Researcher: Which surface of the target does the binder cover? The target is a VapC family toxin of a type II toxin-antitoxin system, from an Acidimicrobiaceae bacterium.

Target sequence: MKFVDTSWWVAWALPDDARHNDALAMSARLGDGERLLTTSLVVGETWTFLRYRDGHRTAVGFLDEVEDFGSVGKLTVHAVTTEEQPRVWRWLRRHNERPYSSVDATSFEVMRARRLREALTFVLRV

Starting binder: MIDDDDSLSPDDLALAFALAGDFAKNNKDSDYALVRVDFDDDYVYVTIYDPDDNVLRRMRVKK

In silico complex, binder last:
Amino acid sequence: MKFVDTSWWVAWALPDDARHNDALAMSARLGDGERLLTTSLVVGETWTFLRYRDGHRTAVGFLDEVEDFGSVGKLTVHAVTTEEQPRVWRWLRRHNERPYSSVDATSFEVMRARRLREALTFVLRV
Amino acid sequence: MIDDDDSLSPDDLALAFALAGDFAKNNKDSDYALVRVDFDDDYVYVTIYDPDDNVLRRMRVKK
């Protein structure tokens, strides 16, 4: 199971993104047994970026694809819970070495809790 | 080499992704798409793959 962040989703959803073809090729190489995990915050961040960068049609198309992946069991969208929030906020309060977003901090906590060690990301863009 | 008793923490994940970000910043012509994080008692290990699953870089940082 691999975590998927905003930068990868954006590349995958935008035909004009320089890395769009790479994201498509990576998704095509995922085996039928490979599952993806993302968070509700990542989905929200991706929606906002697509809505402002390209438009409503592209942003809706992204949601449709997320739902399609979920319906066939290839993707889990983890809903961030009230039990997780205090750990994430405590982490954010302790960490000033870099300008971490709340989305990043939540992603790190979800990866820890799920023991995930692999992420699909084009880190530079996010 | 992977030790789940000392578990991969949010601190270790943040450090791993910071290393990946620094690599990507210094290698702007390299597209990478997969970051794998491993650890032992002393180190966090980061492996960066290109979109074709070739290893671009292996790095480590002391915990």

Modeller: The binder's first helix lies against the target's W91, F108, M111 and R112 and reaches R98. Its first strand pairs with the target's backbone from R117 to T121, and a loop sits near the target's D22, M26 and R29. All structures and outcomes here are predictions, with no experiment behind them. Each design is compared with the parent sequence, the best one up to that point.

Researcher: What does S9Q do, in the loop before the binder's helix?

Modeller: It scores level with the parent sequence and is not kept. Serine and glutamine both only graze the target's R112, so the longer side chain finds nothing new.

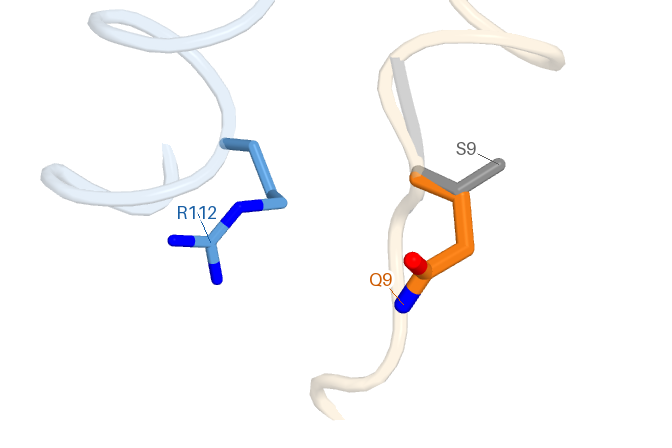
S9Q beside the target's R112, with the old side chain in gray, the new one in orange and target residues in blue. The close-ups each come from a single predicted structure, whose polar contacts are dashed; the description keeps to bonds found in a majority of the models.

Researcher: How about P10W/V35A, one mutation in the helix and one in the strand?

Modeller: That design scores far below the parent sequence. The proline rests on the target's W91 and R112, while the valine bonds backbone to backbone with A119 and touches T121. The mutant cannot be placed reliably on the target. Tryptophan may crowd the helix, or alanine may support the strand less well, but the two effects can't be separated.

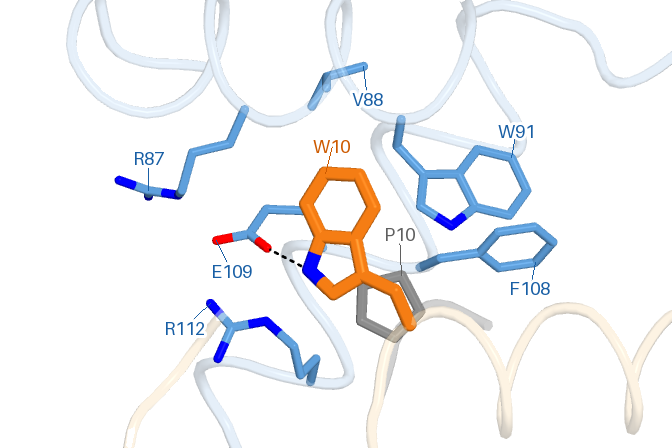
P10W with the target's R87, V88, W91, F108, E109 and R112.

Researcher: And P10A/G21E, both in the helix?

Modeller: This pair is computed to be favorable and becomes the parent sequence. Alanine keeps the contact with the target's W91 and trades R112 for F108. The glycine hardly reaches the target's V123, whereas glutamate forms a salt bridge with R98. A small side chain against aromatic rings and an acid beside an arginine both make sense, though neither mutation is tested alone.

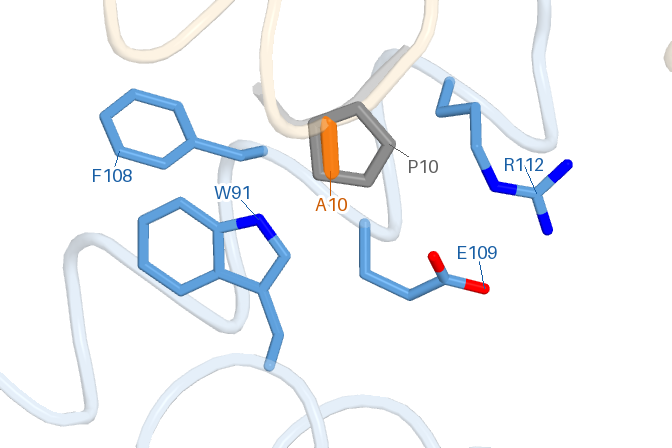
P10A with the target's W91, F108, E109 and R112.

Researcher: What happens with A33T, in the strand?

Modeller: It scores below the parent sequence. Like alanine, threonine sits against the target's M26 and F122 and keeps the backbone hydrogen bond with T121. The losses are nearby: the binder's P51 leaves the target's M26, and the binder's D52 loses its salt bridge with the target's R29. That suggests a shift in the loop.

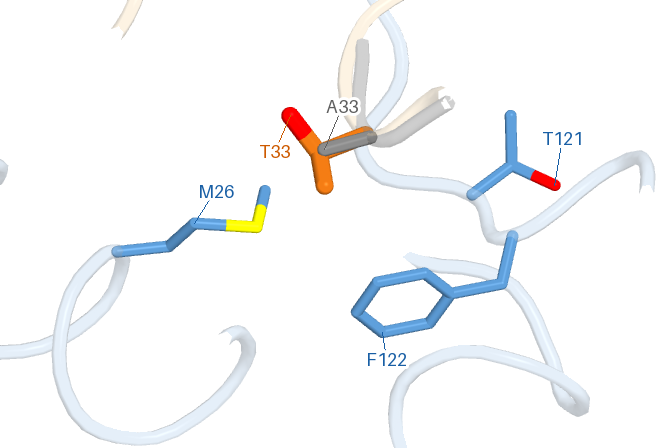
A33T with the target's M26, T121 and F122.

Researcher: How does D11Y/D22P fare in the helix?

Modeller: It is computed to be strongly unfavorable. Tyrosine lies against the target's W91, H95 and E97, but gives up the aspartate's hydrogen bonds to W91 and H95. Proline removes the salt bridge with the target's R98 and, lacking an amide hydrogen, may disrupt the helix. Elsewhere, the binder's F17 and K28 gain contacts while its F39 and P51 lose some. Either mutation could be responsible.

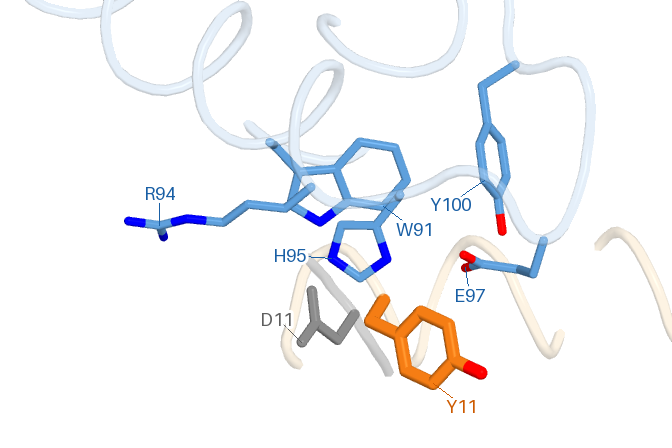
D11Y with the target's W91, R94, H95, E97 and Y100.

Researcher: What about A14G, in the same helix?

Modeller: The design scores about the same, so alanine stays. Its methyl group nestles against the target's W91, Y100 and F108, which glycine only brushes. The binder's D11 also stops packing against the target's H95. These contacts are apparently dispensable here.

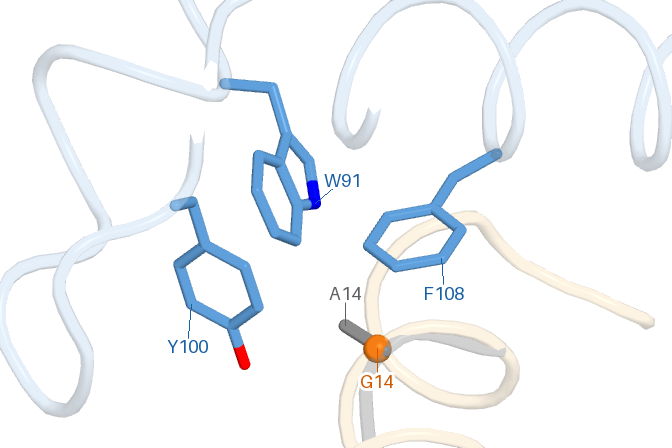
A14G with the target's W91, Y100 and F108.

Researcher: And K25V, further along the helix?

Modeller: That is computed to be neutral and is not carried forward. Lysine has only a faint contact with the target's L124, and valine makes no lasting one, so there is little to lose.

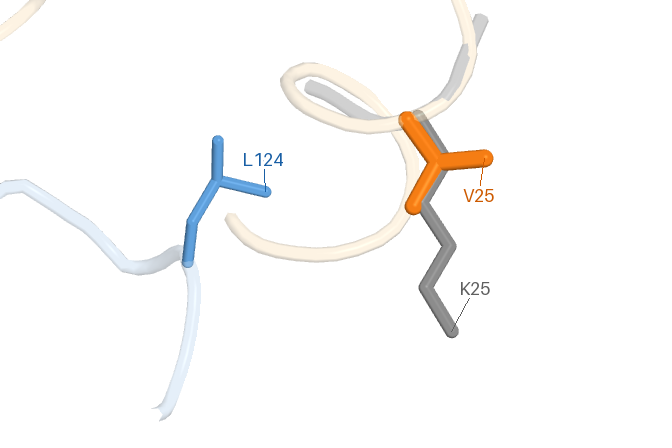
K25V beside the target's L124.

Researcher: What comes of L34Q/P51G, in the strand and the loop near the target's R29?

Modeller: They score on a par with the parent sequence, which stands. Leucine touches the target's K2 and L120, while glutamine keeps L120 and hydrogen bonds to K2 and E118. Glycine retains the proline's backbone bond to the target's R29 but loses its packing against D22 and M26. Gains and losses may cancel, or both may be small.

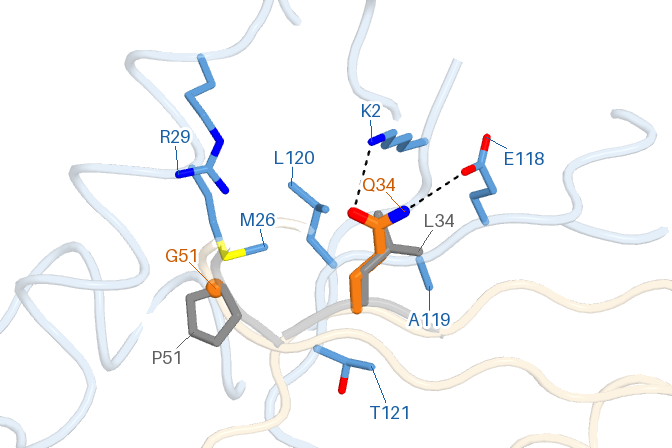
L34Q/P51G with the target's K2, M26, R29, E118, A119, L120 and T121.

Researcher: What is the result for V37D, in the strand?

Modeller: It is computed to be unfavorable. The backbone hydrogen bond with the target's R117 survives, but aspartate gains no salt bridge with that arginine, and the binder's V35 loses contact with the target's T121. Aspartate suits strands less well than valine, which may loosen the pairing.

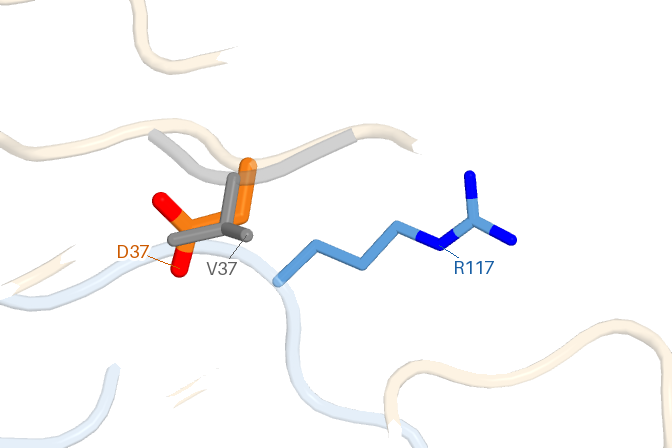
V37D beside the target's R117.

Researcher: Back at the binder's position 33, what does A33V do?

Modeller: It scores even with the parent sequence and is set aside. Valine keeps the alanine's contacts with the target's M26, F122 and T121. The binder's D52 again loses its salt bridge, so that loss alone can't explain the threonine result. The two side chains are similar in shape, suggesting that threonine's hydroxyl is what suits this greasy spot poorly.

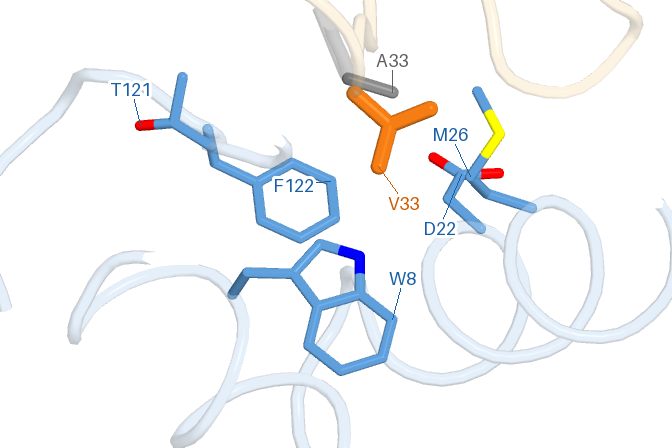
A33V with the target's W8, D22, M26, T121 and F122.

Researcher: And A14R, in the helix?

Modeller: This one scores below the parent sequence. Arginine keeps the target's W91 and Y100 and adds a hydrogen bond to H95 and a salt bridge with E97, but it loses F108. The binder's A10 also comes away from the target's W91, and its D11 stops packing against H95. Since glycine is tolerated, the likely problem is bulk unseating the helix.

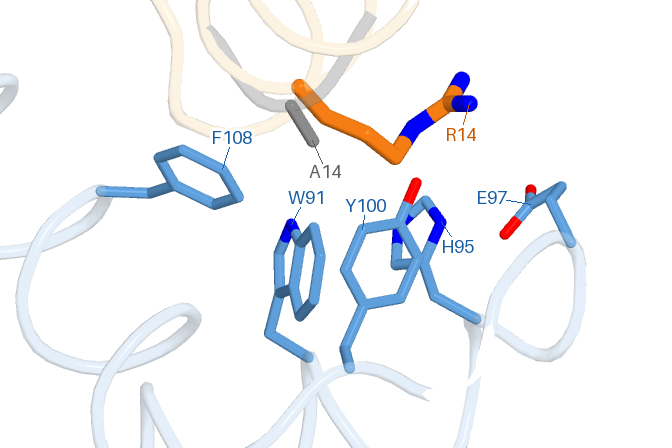
A14R with the target's W91, H95, E97, Y100 and F108.

Researcher: How does S9P/D22L compare, in the first loop and the helix?

Modeller: The pair is computed to be unfavorable. Proline skims the target's R112 much as serine does. Leucine loses the aspartate's salt bridge with the target's R98 and finds no stable partner. That is the visible change, but proline's stiffer backbone could also matter.

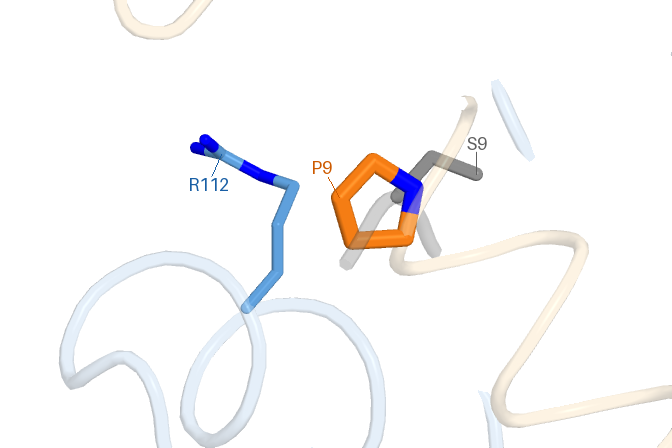
S9P beside the target's R112.

Researcher: What about D22N/D38N, which turns acids in the helix and strand into amides?

Modeller: Its score is essentially unchanged, and the parent sequence stays. Salt bridges with the target's R98 and R117 both disappear, so neither seems essential, perhaps because the binder's E21 can still pair with R98. The lost bridge is therefore unlikely to be the whole explanation for the designs with leucine or proline at the binder's position 22.

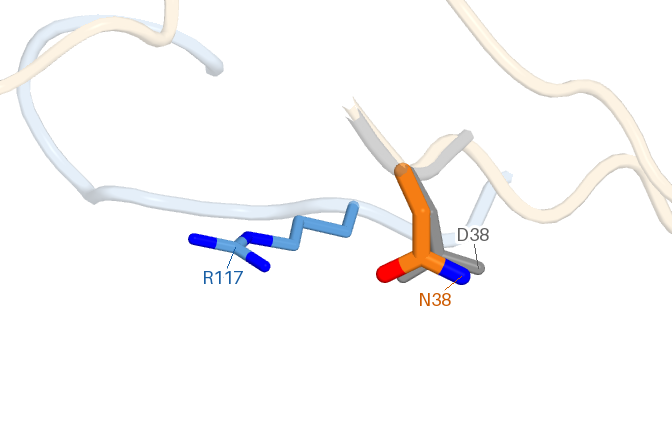
D38N beside the target's R117.

Researcher: What do A10F/L34F give, in the helix and strand?

Modeller: They score below the parent sequence. At position 10, phenylalanine adds the target's A105 and E109 to W91 and F108. At 34, it adds the target's A119 to K2 and L120. The binder's D4 gains a salt bridge with the target's R115, while its D11 packs less well against H95. The added contacts don't explain the drop. Both designs with an aromatic ring at 10 do poorly, hinting at limited room, but each has a second mutation.

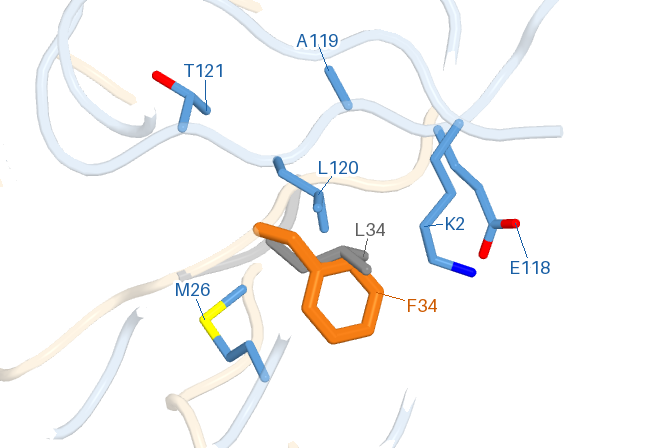
L34F with the target's K2, M26, E118, A119, L120 and T121.

Researcher: And R36Q, in the strand?

Modeller: It is computed to make no real difference and is not adopted. Glutamine still lies against the target's E118. It gives up the salt bridge there but also removes a positive charge from beside the target's R117, and those effects plausibly offset each other.

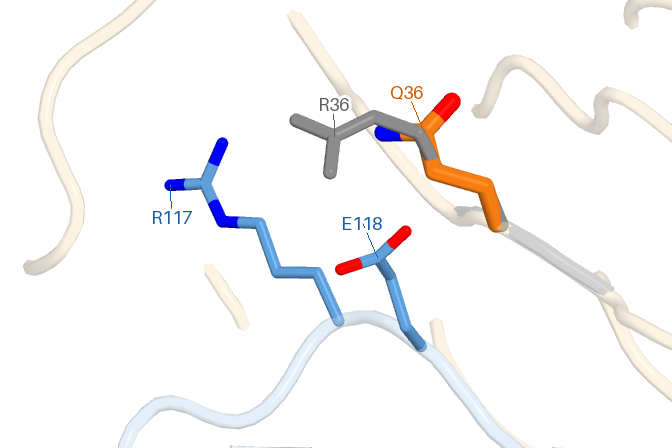
R36Q with the target's R117 and E118.

Researcher: How does P51S/D52Q do in the loop?

Modeller: It scores above the parent sequence and replaces it. Serine keeps the proline's packing against the target's D22 and M26 and the backbone bond to R29, and adds a hydrogen bond to that aspartate. Glutamine drops the salt bridge with the target's R29. The binder's Y32 also gains a backbone hydrogen bond to the target's R19. The new bonds may outweigh the bridge, though the credit belongs to the pair.

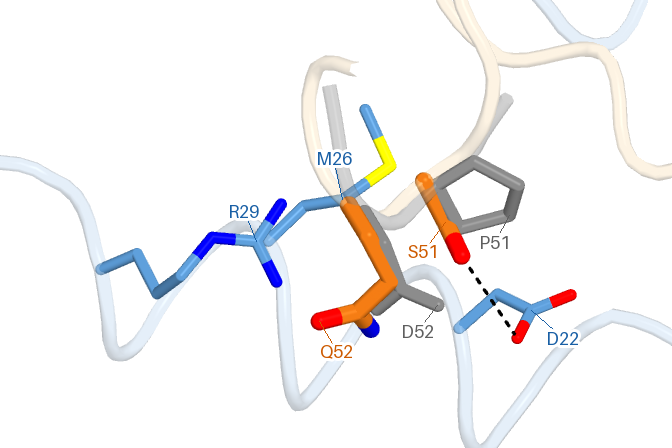
P51S/D52Q with the target's D22, M26 and R29.

Researcher: What happens with L13E/A14V, neighbors in the helix?

Modeller: The design scores far below the parent sequence, and no dependable binding pose emerges. Leucine lies against the target's F108, M111 and R112, and alanine against W91, Y100 and F108. Glutamate would put a charge on a largely hydrophobic patch, while valine would add branched bulk where space seems tight. Either or both could be the cause.

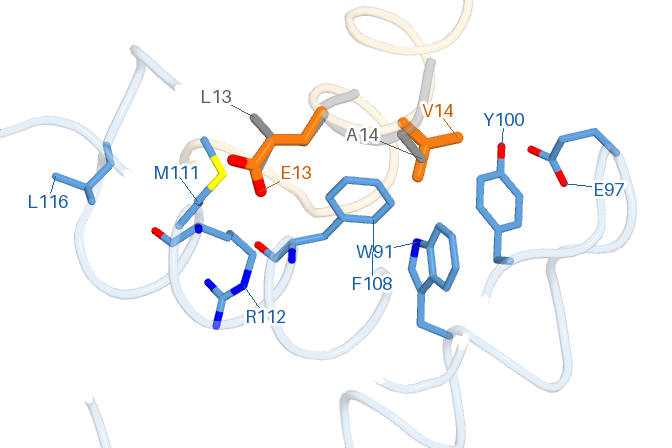
L13E/A14V with the target's W91, E97, Y100, F108, M111, R112 and L116.

Researcher: And L13Q/L34M, in the helix and strand?

Modeller: That combination is computed to be unfavorable. Glutamine stays against the target's F108 and M111, loses R112 and hydrogen bonds to the backbone of L116. Methionine keeps the target's K2 and L120 and adds E118. Elsewhere, the binder's D4 and A10 gain contacts and its A24 loses one. As with glutamate, polarity at 13 is a plausible cost, although methionine can't be excluded.

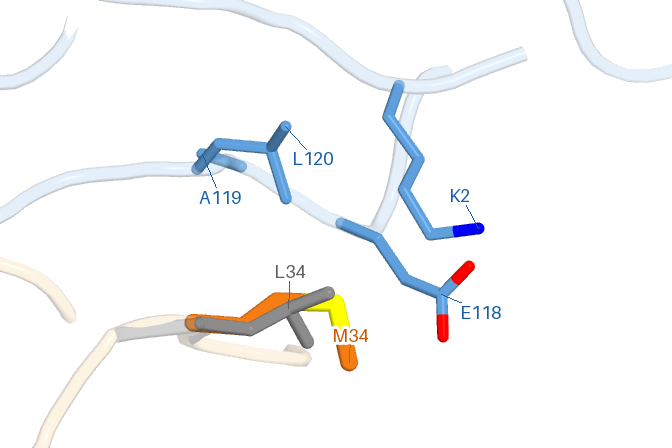
L34M with the target's K2, E118, A119 and L120.

Researcher: What does Y32L do, in the loop before the strand?

Modeller: It scores above the parent sequence and is kept. Leucine loses the tyrosine's hydrogen bond to the backbone of the target's F122, but retains the backbone bond to R19 and the packing against F122 and V123, and adds T121. The binder's A10 gains contact with the target's F108. The binder's D31 loses a salt bridge with the target's R19 but also escapes the like charge of the target's D22. The smaller side chain probably lets this loop settle more comfortably.

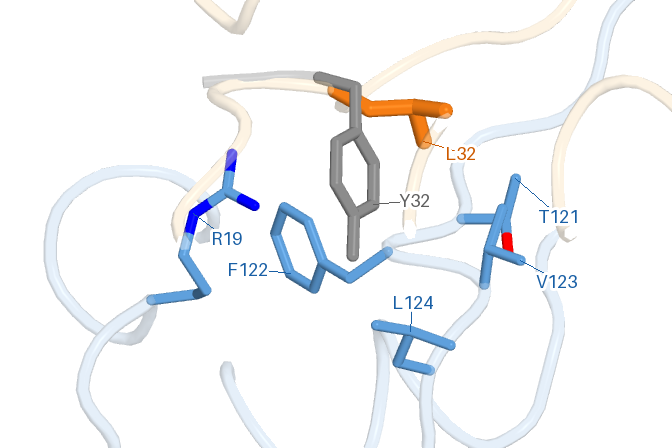
Y32L with the target's R19, T121, F122, V123 and L124.

Researcher: Which design is best overall?

Modeller: The one carrying P10A/G21E/Y32L/P51S/D52Q. It scores far above the starting binder, and its interface is predicted with confidence.

Final binder: MIDDDDSLSADDLALAFALAEDFAKNNKDSDLALVRVDFDDDYVYVTIYDSQDNVLRRMRVKK

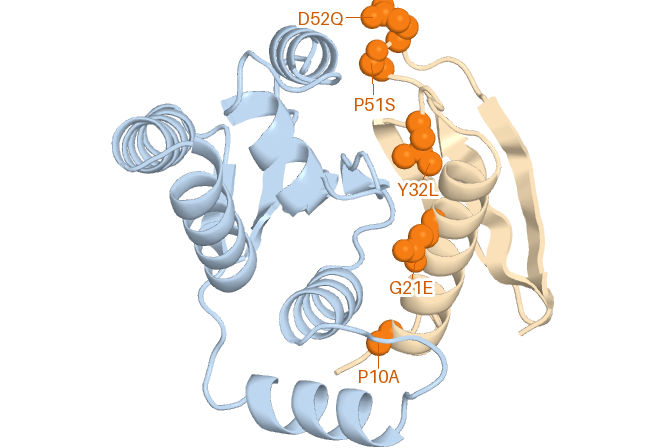
The final complex, with the target in pale blue, the binder in pale orange and the side chains that differ from the start as orange spheres.

Researcher: So what does this target want from a binder?

Modeller: The predictions favor a helix with small side chains at 10 and 14 against the target's W91 and F108, and hydrophobic L13 and F17 against the target's F108 and M111. The binder's D11 hydrogen bonds to the target's W91 and H95, and an acid at 21 meets the target's R98. Much of that evidence comes from paired mutations, and F17 is never varied.

They also favor a strand whose positions 33, 35 and 37 pair with the target's T121, A119 and R117, with alanine or valine at 33 and valine at the other two. In the loops, the best choices seen are leucine at 32, against the target's T121 to V123, and serine at 51 with glutamine at 52, near the target's D22 and R29.

The predictions argue against arginine at 14, threonine at 33 and aspartate at 37. Less certainly, they argue against aromatic rings at 10, polar side chains at 13, and proline or leucine at 22. Salt bridges from the binder's positions 22, 36, 38 and 52 appear expendable, and extra contacts are not expected to help if they disturb the seating of the helix or strand.